Recognition of PurS by an antibody Fv

The target is PurS, a subunit of bacterial phosphoribosylformylglycinamidine synthase, an enzyme of purine biosynthesis.

Target sequence: MIVAVNVHLKKGVLDPQGKAVHHALETLGFKDVDGVRVGKQILLDINTDDKEKAIEIAKKAADELLANPVIENYEIEVK

Starting Fv: VH: QVQLVQSGAEVKKPGASVKVSCKAFGYTFEVLVIHWVRQAPGQGLEWVGWIILQDGNTNYAQKFQGRVTMTRDTSISTAYMELSRLRSDDTAVYYCARPGGGSPGFGIWGQGTMVTVSS VL: DIQMTQSPSSVSASVGDRVTIACRASESIGLRLNWYQQRPGKAPQLLIYAARILQSGVPSRFSGSGSGTDFTLTINSLQPEDFATYYCQQDRGTTFTFGGGTKLEIK

Folding the sequences together gives this model.
Amino acid sequence: MIVAVNVHLKKGVLDPQGKAVHHALETLGFKDVDGVRVGKQILLDINTDDKEKAIEIAKKAADELLANPVIENYEIEVK
Amino acid sequence: QVQLVQSGAEVKKPGASVKVSCKAFGYTFEVLVIHWVRQAPGQGLEWVGWIILQDGNTNYAQKFQGRVTMTRDTSISTAYMELSRLRSDDTAVYYCARPGGGSPGFGIWGQGTMVTVSS
Amino acid sequence: DIQMTQSPSSVSASVGDRVTIACRASESIGLRLNWYQQRPGKAPQLLIYAARILQSGVPSRFSGSGSGTDFTLTINSLQPEDFATYYCQQDRGTTFTFGGGTKLEIK
Repeated sequence: MIVAVNVHLKKGVLDPQGKAVHHALETLGFKDVDGVRVGKQILLDINTDDKEKAIEIAKKAADELLANPVIENYEIEVK
Repeated sequence: QVQLVQSGAEVKKPGASVKVSCKAFGYTFEVLVIHWVRQAPGQGLEWVGWIILQDGNTNYAQKFQGRVTMTRDTSISTAYMELSRLRSDDTAVYYCARPGGGSPGFGIWGQGTMVTVSS
Repeated sequence: DIQMTQSPSSVSASVGDRVTIACRASESIGLRLNWYQQRPGKAPQLLIYAARILQSGVPSRFSGSGSGTDFTLTINSLQPEDFATYYCQQDRGTTFTFGGGTKLEIK
């Protein structure tokens, strides 16, 4: 089954990629966009039919490799 | 090419302060967490703390709480570490370091700054 | 704080030998362990991250193993450039700790 690990910057951490995208949107005339935050969705194809086991595997992968605890949070989402 | 370049060697007396700089080259869209690590002559590596370059948030090792201050100037992509009330056992090489390219671990290190504290 | 204990503190070996270096964490850190090599007069260099993954450009004679509290760095068939000091380091959370180091000397 497919499990998404949605990784994003912690609240208050400045996002250089988001700032660059925001500037580009302003240049293109999107003046009502007040900010941009960019994250990543990491899709794990986990070989199990057990939803609870799949979530546990995804959480462990996020805790041990996929998220940087200094600057990032994550959420798990079963697709 | 991402690299970290540090300020030059410092000689200080006990009770003084020292401020070491670390300039990041090779700008990317990444959030930069700059770590400071020191090494006394003939000794091991000791983590001092980190600063997030983009927002100025810091975290210090308990040993250095109250004596270390980390700051940054985002306009020149530079982090600073200031250590106050210096003692002779603060004599060390001070490194800045950061994670490289989405992998954990400190893949990128500055060249080190020797700080000598002597009476 | 998580304490990191390395052993041995030094080891003497010959070119071609197999060497293992141990690192123990005072509490479980999962796979959040890194290994560094430091040659005399140089900054440390990352060898292994996530306990087991070789950093790009690191020779395959280096390997890492372990999880939780007990970790090992192994160097197969030592080369002259491998004589250096090795450090483990935990990155489980928002504080960071190095082991005391292991000096690898030529016999």

The site consists mainly of two loops and their adjoining helices, one region running from Leu9 to Ala20 and the other from Ala62 to Ile71. Target residues carry no prefix, while H: and L: mark the binder's heavy and light chains, each numbered sequentially. All structures and binding effects described here come from computation and are not experimental findings.

In the starting design, H:Val31 lies against Leu9, Val13, Pro16 and Ile71. H:Val33, H:Trp50 and L:Phe96 gather around Val70, and L:Arg32 hydrogen-bonds to the target backbone. Each trial mutates the best design so far, called the reference.

1. L:A50Y replaces a CDR-L2 alanine that grazes Leu65. The modeled complex suggests that the mutation loosens binding relative to the reference, and it is dropped. No reliable pose emerges, but the bulky phenol may not fit where a methyl group does.

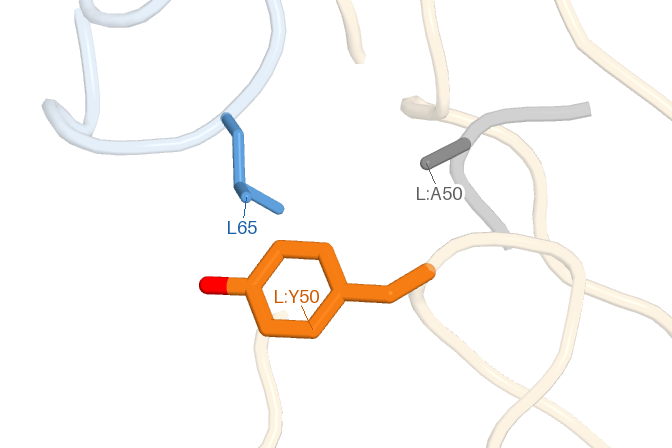
L:A50Y is shown near Leu65, with the old side chain gray, the new one orange and the target blue. In every panel, a dashed line is a polar contact in that particular model; the description keeps to bonds found in a majority of the models.

2. L:G30R alters a CDR-L1 glycine in light contact with Glu64. The change is predicted to reduce affinity, so glycine stays. Arginine could in principle pair with the acid, but the variant cannot be placed with confidence. Added bulk or lost backbone freedom may outweigh any attraction.

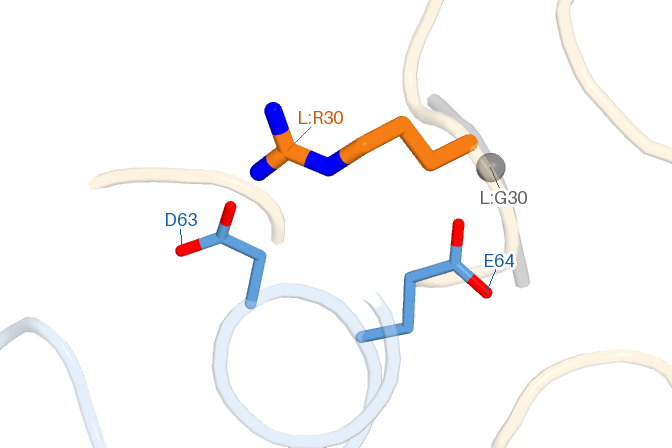
L:G30R is shown with Asp63 and Glu64.

3. H:E30W exchanges a CDR-H1 glutamate that just reaches Pro16. Computed binding is far down, and the reference stands. With the new geometry uncertain, the loss of so faint a contact does not explain so large a fall.

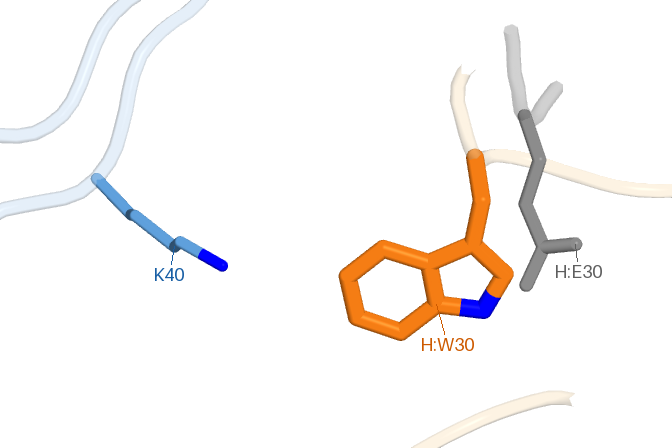
H:E30W is laid onto the reference pose, with Lys40 drawn.

4. L:R92F replaces a CDR-L3 arginine that brushes Pro69. The binder bearing it underperforms the reference in the prediction and is set aside. There is no dependable pose to show why, although arginine's charge or its support of the loop may matter.

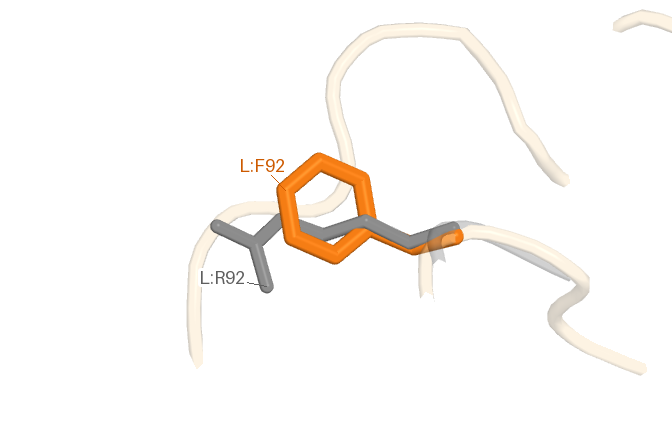
L:R92F is laid onto the reference pose, with no target residue close enough to draw.

5. H:S103R changes a CDR-H3 serine that has no lasting contact with the target. With it in place, predicted binding rises, and the variant becomes the reference. The arginine makes no steady contact either, while in CDR-H2, H:Asp55 takes over from H:Gln54 against Leu14. The benefit may be indirect, as the contacts offer no clear cause.

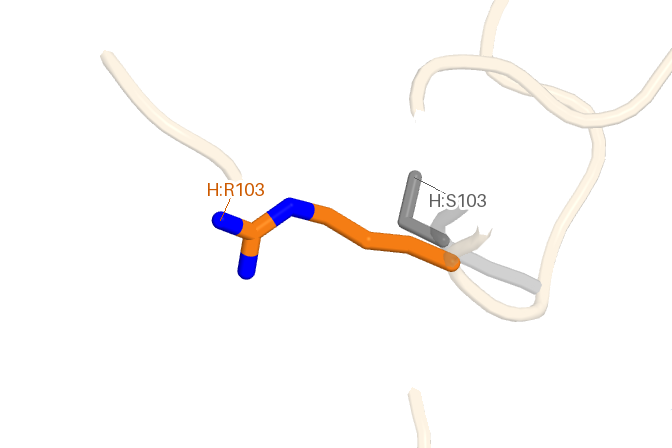
H:S103R is shown with no target residue within drawing range.

6. H:D55F+L:R32H replaces both the aspartate resting on Leu14 and the CDR-L1 arginine that lies against Glu64 and hydrogen-bonds to the backbone of Asp63, Glu64 and Ala67. Modeling suggests much looser binding, and neither mutation is kept. The pose is unresolved. Histidine is shorter than arginine and usually neutral, so it probably cannot serve the same backbone carbonyls, but either mutation could account for the loss.

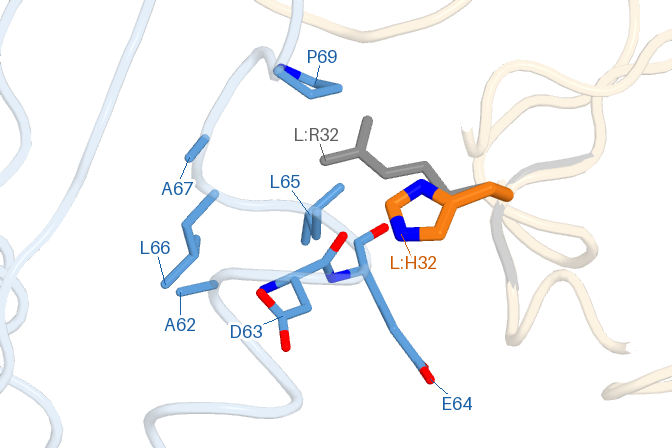
L:R32H is laid onto the reference pose beside Ala62 through Ala67 and Pro69.

7. L:T94R lengthens a CDR-L3 threonine that lightly touches Lys10, Pro69 and Val70. The variant is computed to have lower affinity and is discarded. Arginine gains a hydrogen bond to the Val70 backbone but brings its positive charge close to Lys10. The repulsion plausibly costs more than the bond returns.

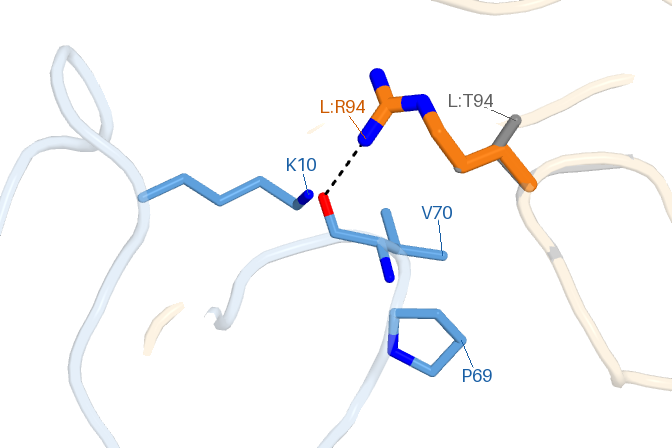
L:T94R is shown with Lys10, Pro69 and Val70.

8. H:P99N replaces a CDR-H3 proline that makes no steady target contact. Predicted binding is up, and the mutation joins H:S103R in the reference. The asparagine just reaches Asn68. This faint polar contact may help, as may releasing the backbone from the proline ring.

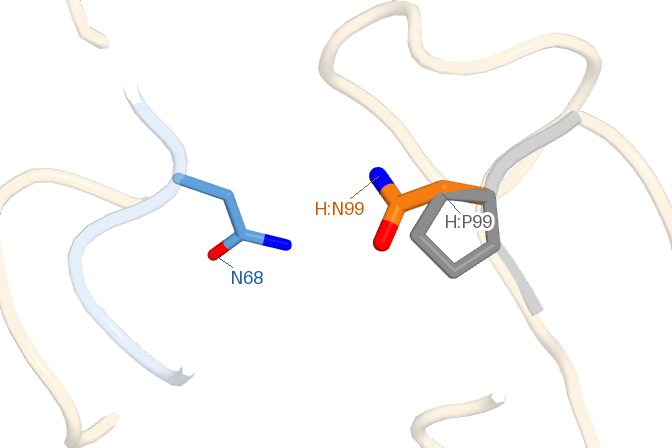
H:P99N is shown with Asn68.

9. H:Q54F+L:G93P changes a CDR-H2 glutamine packed against Pro16 and a CDR-L3 glycine that skims Pro69 and Val70. The double mutant is predicted to perform far below the reference, which is retained. No trustworthy pose is obtained. Proline may distort the loop, or phenylalanine may crowd Pro16, and the two effects cannot be separated.

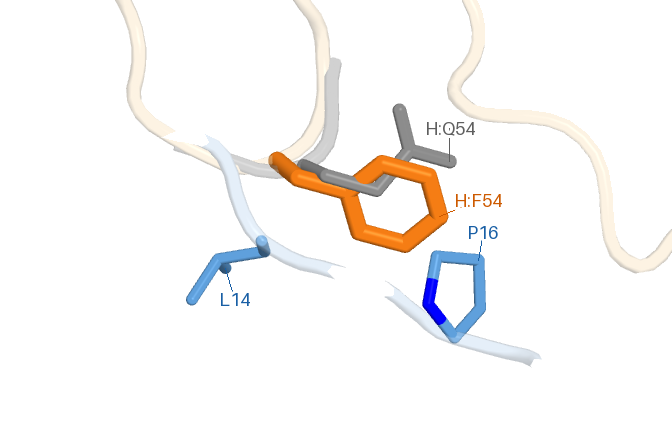
H:Q54F is shown with Leu14 and Pro16.

10. L:G93I+L:F96R mutates the same glycine together with the phenylalanine that rests on Val70. With both in place, modeled binding falls steeply, and the pair is dropped. The variant has no well-defined pose. Placing a charge against nonpolar Val70 is a likely cost, although both variants lacking L:Gly93 fare badly, so its loss may also contribute.

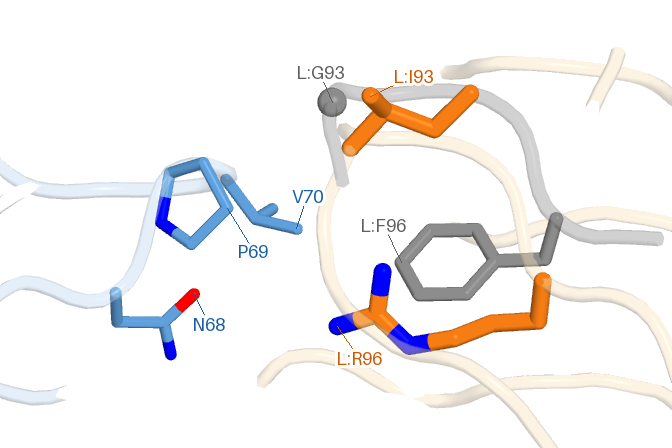
L:G93I+L:F96R is shown with Asn68, Pro69 and Val70.

11. L:T94A shortens the threonine, which now grazes Pro69 and Val70. The modeled complex suggests looser binding, so threonine stays. Alanine has no steady hold on the target, and a new contact between L:Arg32 and Pro69 does not compensate. Together with trial 7, this suggests that the position suits an uncharged side chain just large enough to reach the target loop.

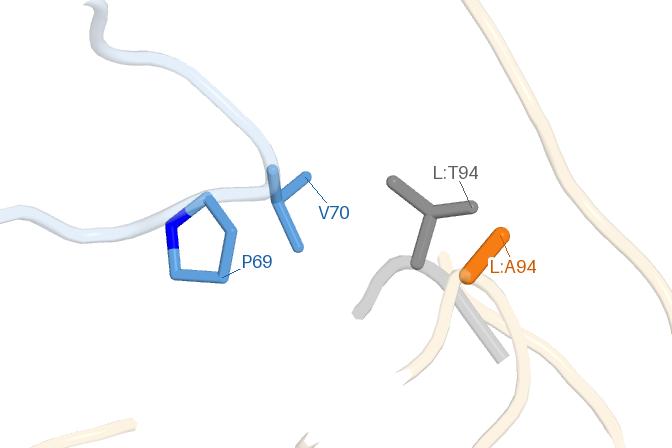
L:T94A is shown with Pro69 and Val70.

12. H:F29L+H:N99R replaces the CDR-H1 phenylalanine lying against Gln17 and Ala20, and the asparagine that brushes Asn68. The pair is predicted to enhance affinity, and both are carried forward. Leucine keeps the Gln17 contact and gives up Ala20, while arginine settles against Asn68. Arginine's longer reach is a plausible source of the gain, but neither mutation is tested alone.

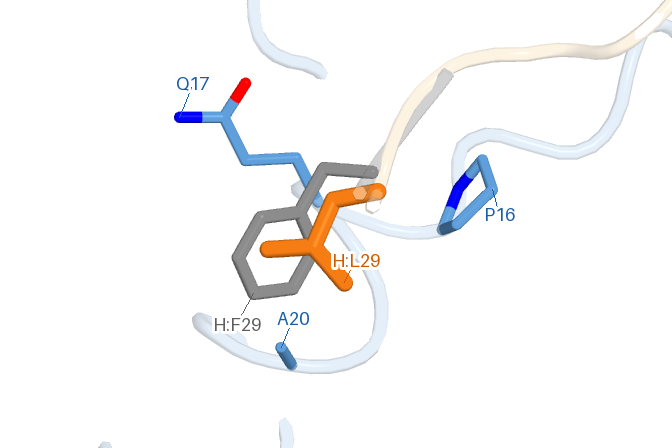
H:F29L is shown with Pro16, Gln17 and Ala20.

13. H:V31F enlarges the CDR-H1 valine seated among Leu9, Val13 and Ile71. Computed binding is down sharply, and valine is kept. The resulting pose is uncertain. Phenylalanine is also hydrophobic, so the likely problem is shape: a patch that accommodates a compact branched group may have no room for a ring.

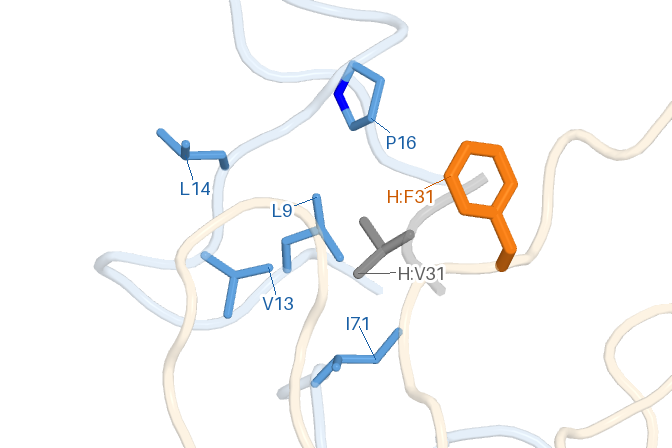
H:V31F is laid onto the reference pose among Leu9, Val13, Leu14, Pro16 and Ile71.

14. H:N57Q+H:T58I changes neighboring CDR-H2 residues, neither in steady contact with the target. The variant outperforms the reference in the prediction and replaces it. H:Gln57 hydrogen-bonds to the Gly12 backbone, H:Asp55 gains a hydrogen bond to the Leu14 backbone, and H:Ile58 makes no lasting contact. Glutamine's extra methylene probably brings its amide within reach, though isoleucine may contribute by shaping the loop.

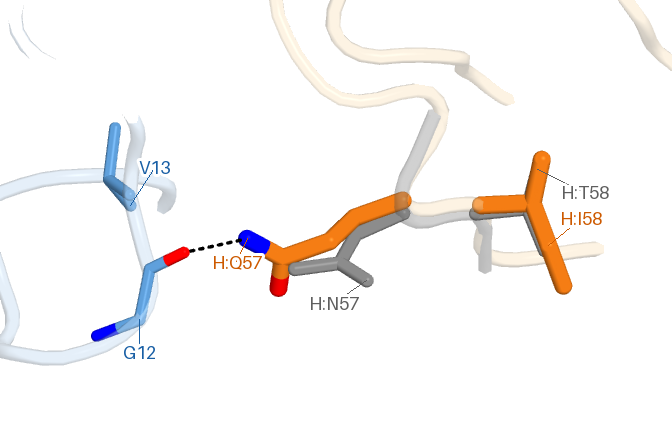
H:N57Q+H:T58I is shown with Gly12 and Val13.

15. H:L29N+H:R99P replaces the leucine against Gln17 and returns the arginine against Asn68 to proline. With these in place, predicted binding falls, and the reference is unchanged. Asparagine still meets Gln17, but proline loses Asn68. That loss agrees with trials 8 and 12, although a more polar residue at H:29 may share responsibility.

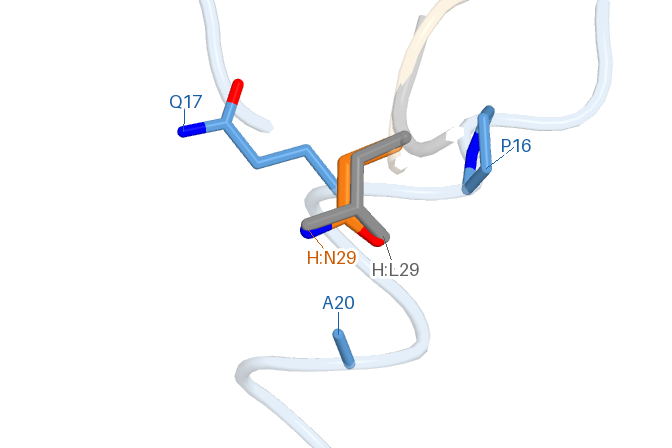
H:L29N is shown with Pro16, Gln17 and Ala20.

The best design is that of trial 14, which carries H:F29L+H:N57Q+H:T58I+H:P99R+H:S103R and the original light chain. It is predicted to bind far better than the starting design, and its interface is modeled with confidence.

Final Fv: VH: QVQLVQSGAEVKKPGASVKVSCKAFGYTLEVLVIHWVRQAPGQGLEWVGWIILQDGQINYAQKFQGRVTMTRDTSISTAYMELSRLRSDDTAVYYCARRGGGRPGFGIWGQGTMVTVSS VL: DIQMTQSPSSVSASVGDRVTIACRASESIGLRLNWYQQRPGKAPQLLIYAARILQSGVPSRFSGSGSGTDFTLTINSLQPEDFATYYCQQDRGTTFTFGGGTKLEIK

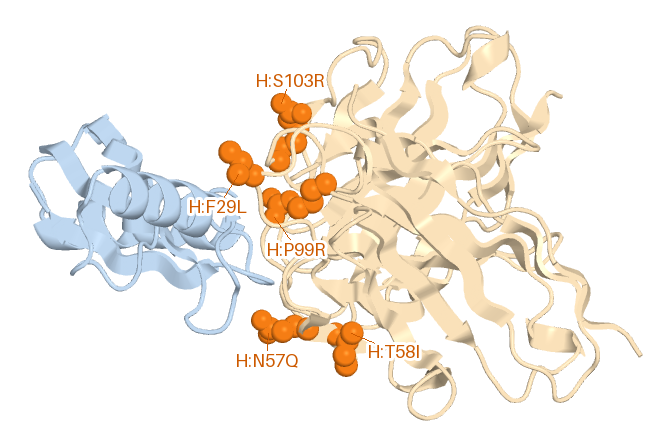
The final complex is shown with the target pale blue, the binder pale orange and the side chains that differ from the start as orange spheres.

Against this target, the predictions favor a closely fitted hydrophobic center. Compact H:Val31 meets Leu9, Val13 and Ile71, and H:Ile52 also touches Ile71. H:Val33 and the aromatic H:Trp50 and L:Phe96 cover Val70, while H:Pro104 rests on Leu65. Of these, only H:Val31 is tested on its own.

Around that center, they favor polar side chains that reach the target backbone: L:Arg32 to Asp63 and Ala67, H:Gln57 to Gly12, and H:Asp55 to Leu14. The favored rim also has arginine at H:99 against Asn68, leucine at H:29 against Gln17, glutamine at H:54 against Leu14 and Pro16, and leucine at L:31 against Glu64. Threonine is preferred at L:94, and arginine at H:103 despite its lack of steady contact.

The predictions disfavor large rings at H:30, H:31, L:50 and L:92, arginine at L:30, positive charge near Lys10, and proline at H:99. Paired mutations also caution, less conclusively, against replacing L:Arg32, L:Gly93 or L:Phe96, or putting phenylalanine at H:54 or H:55.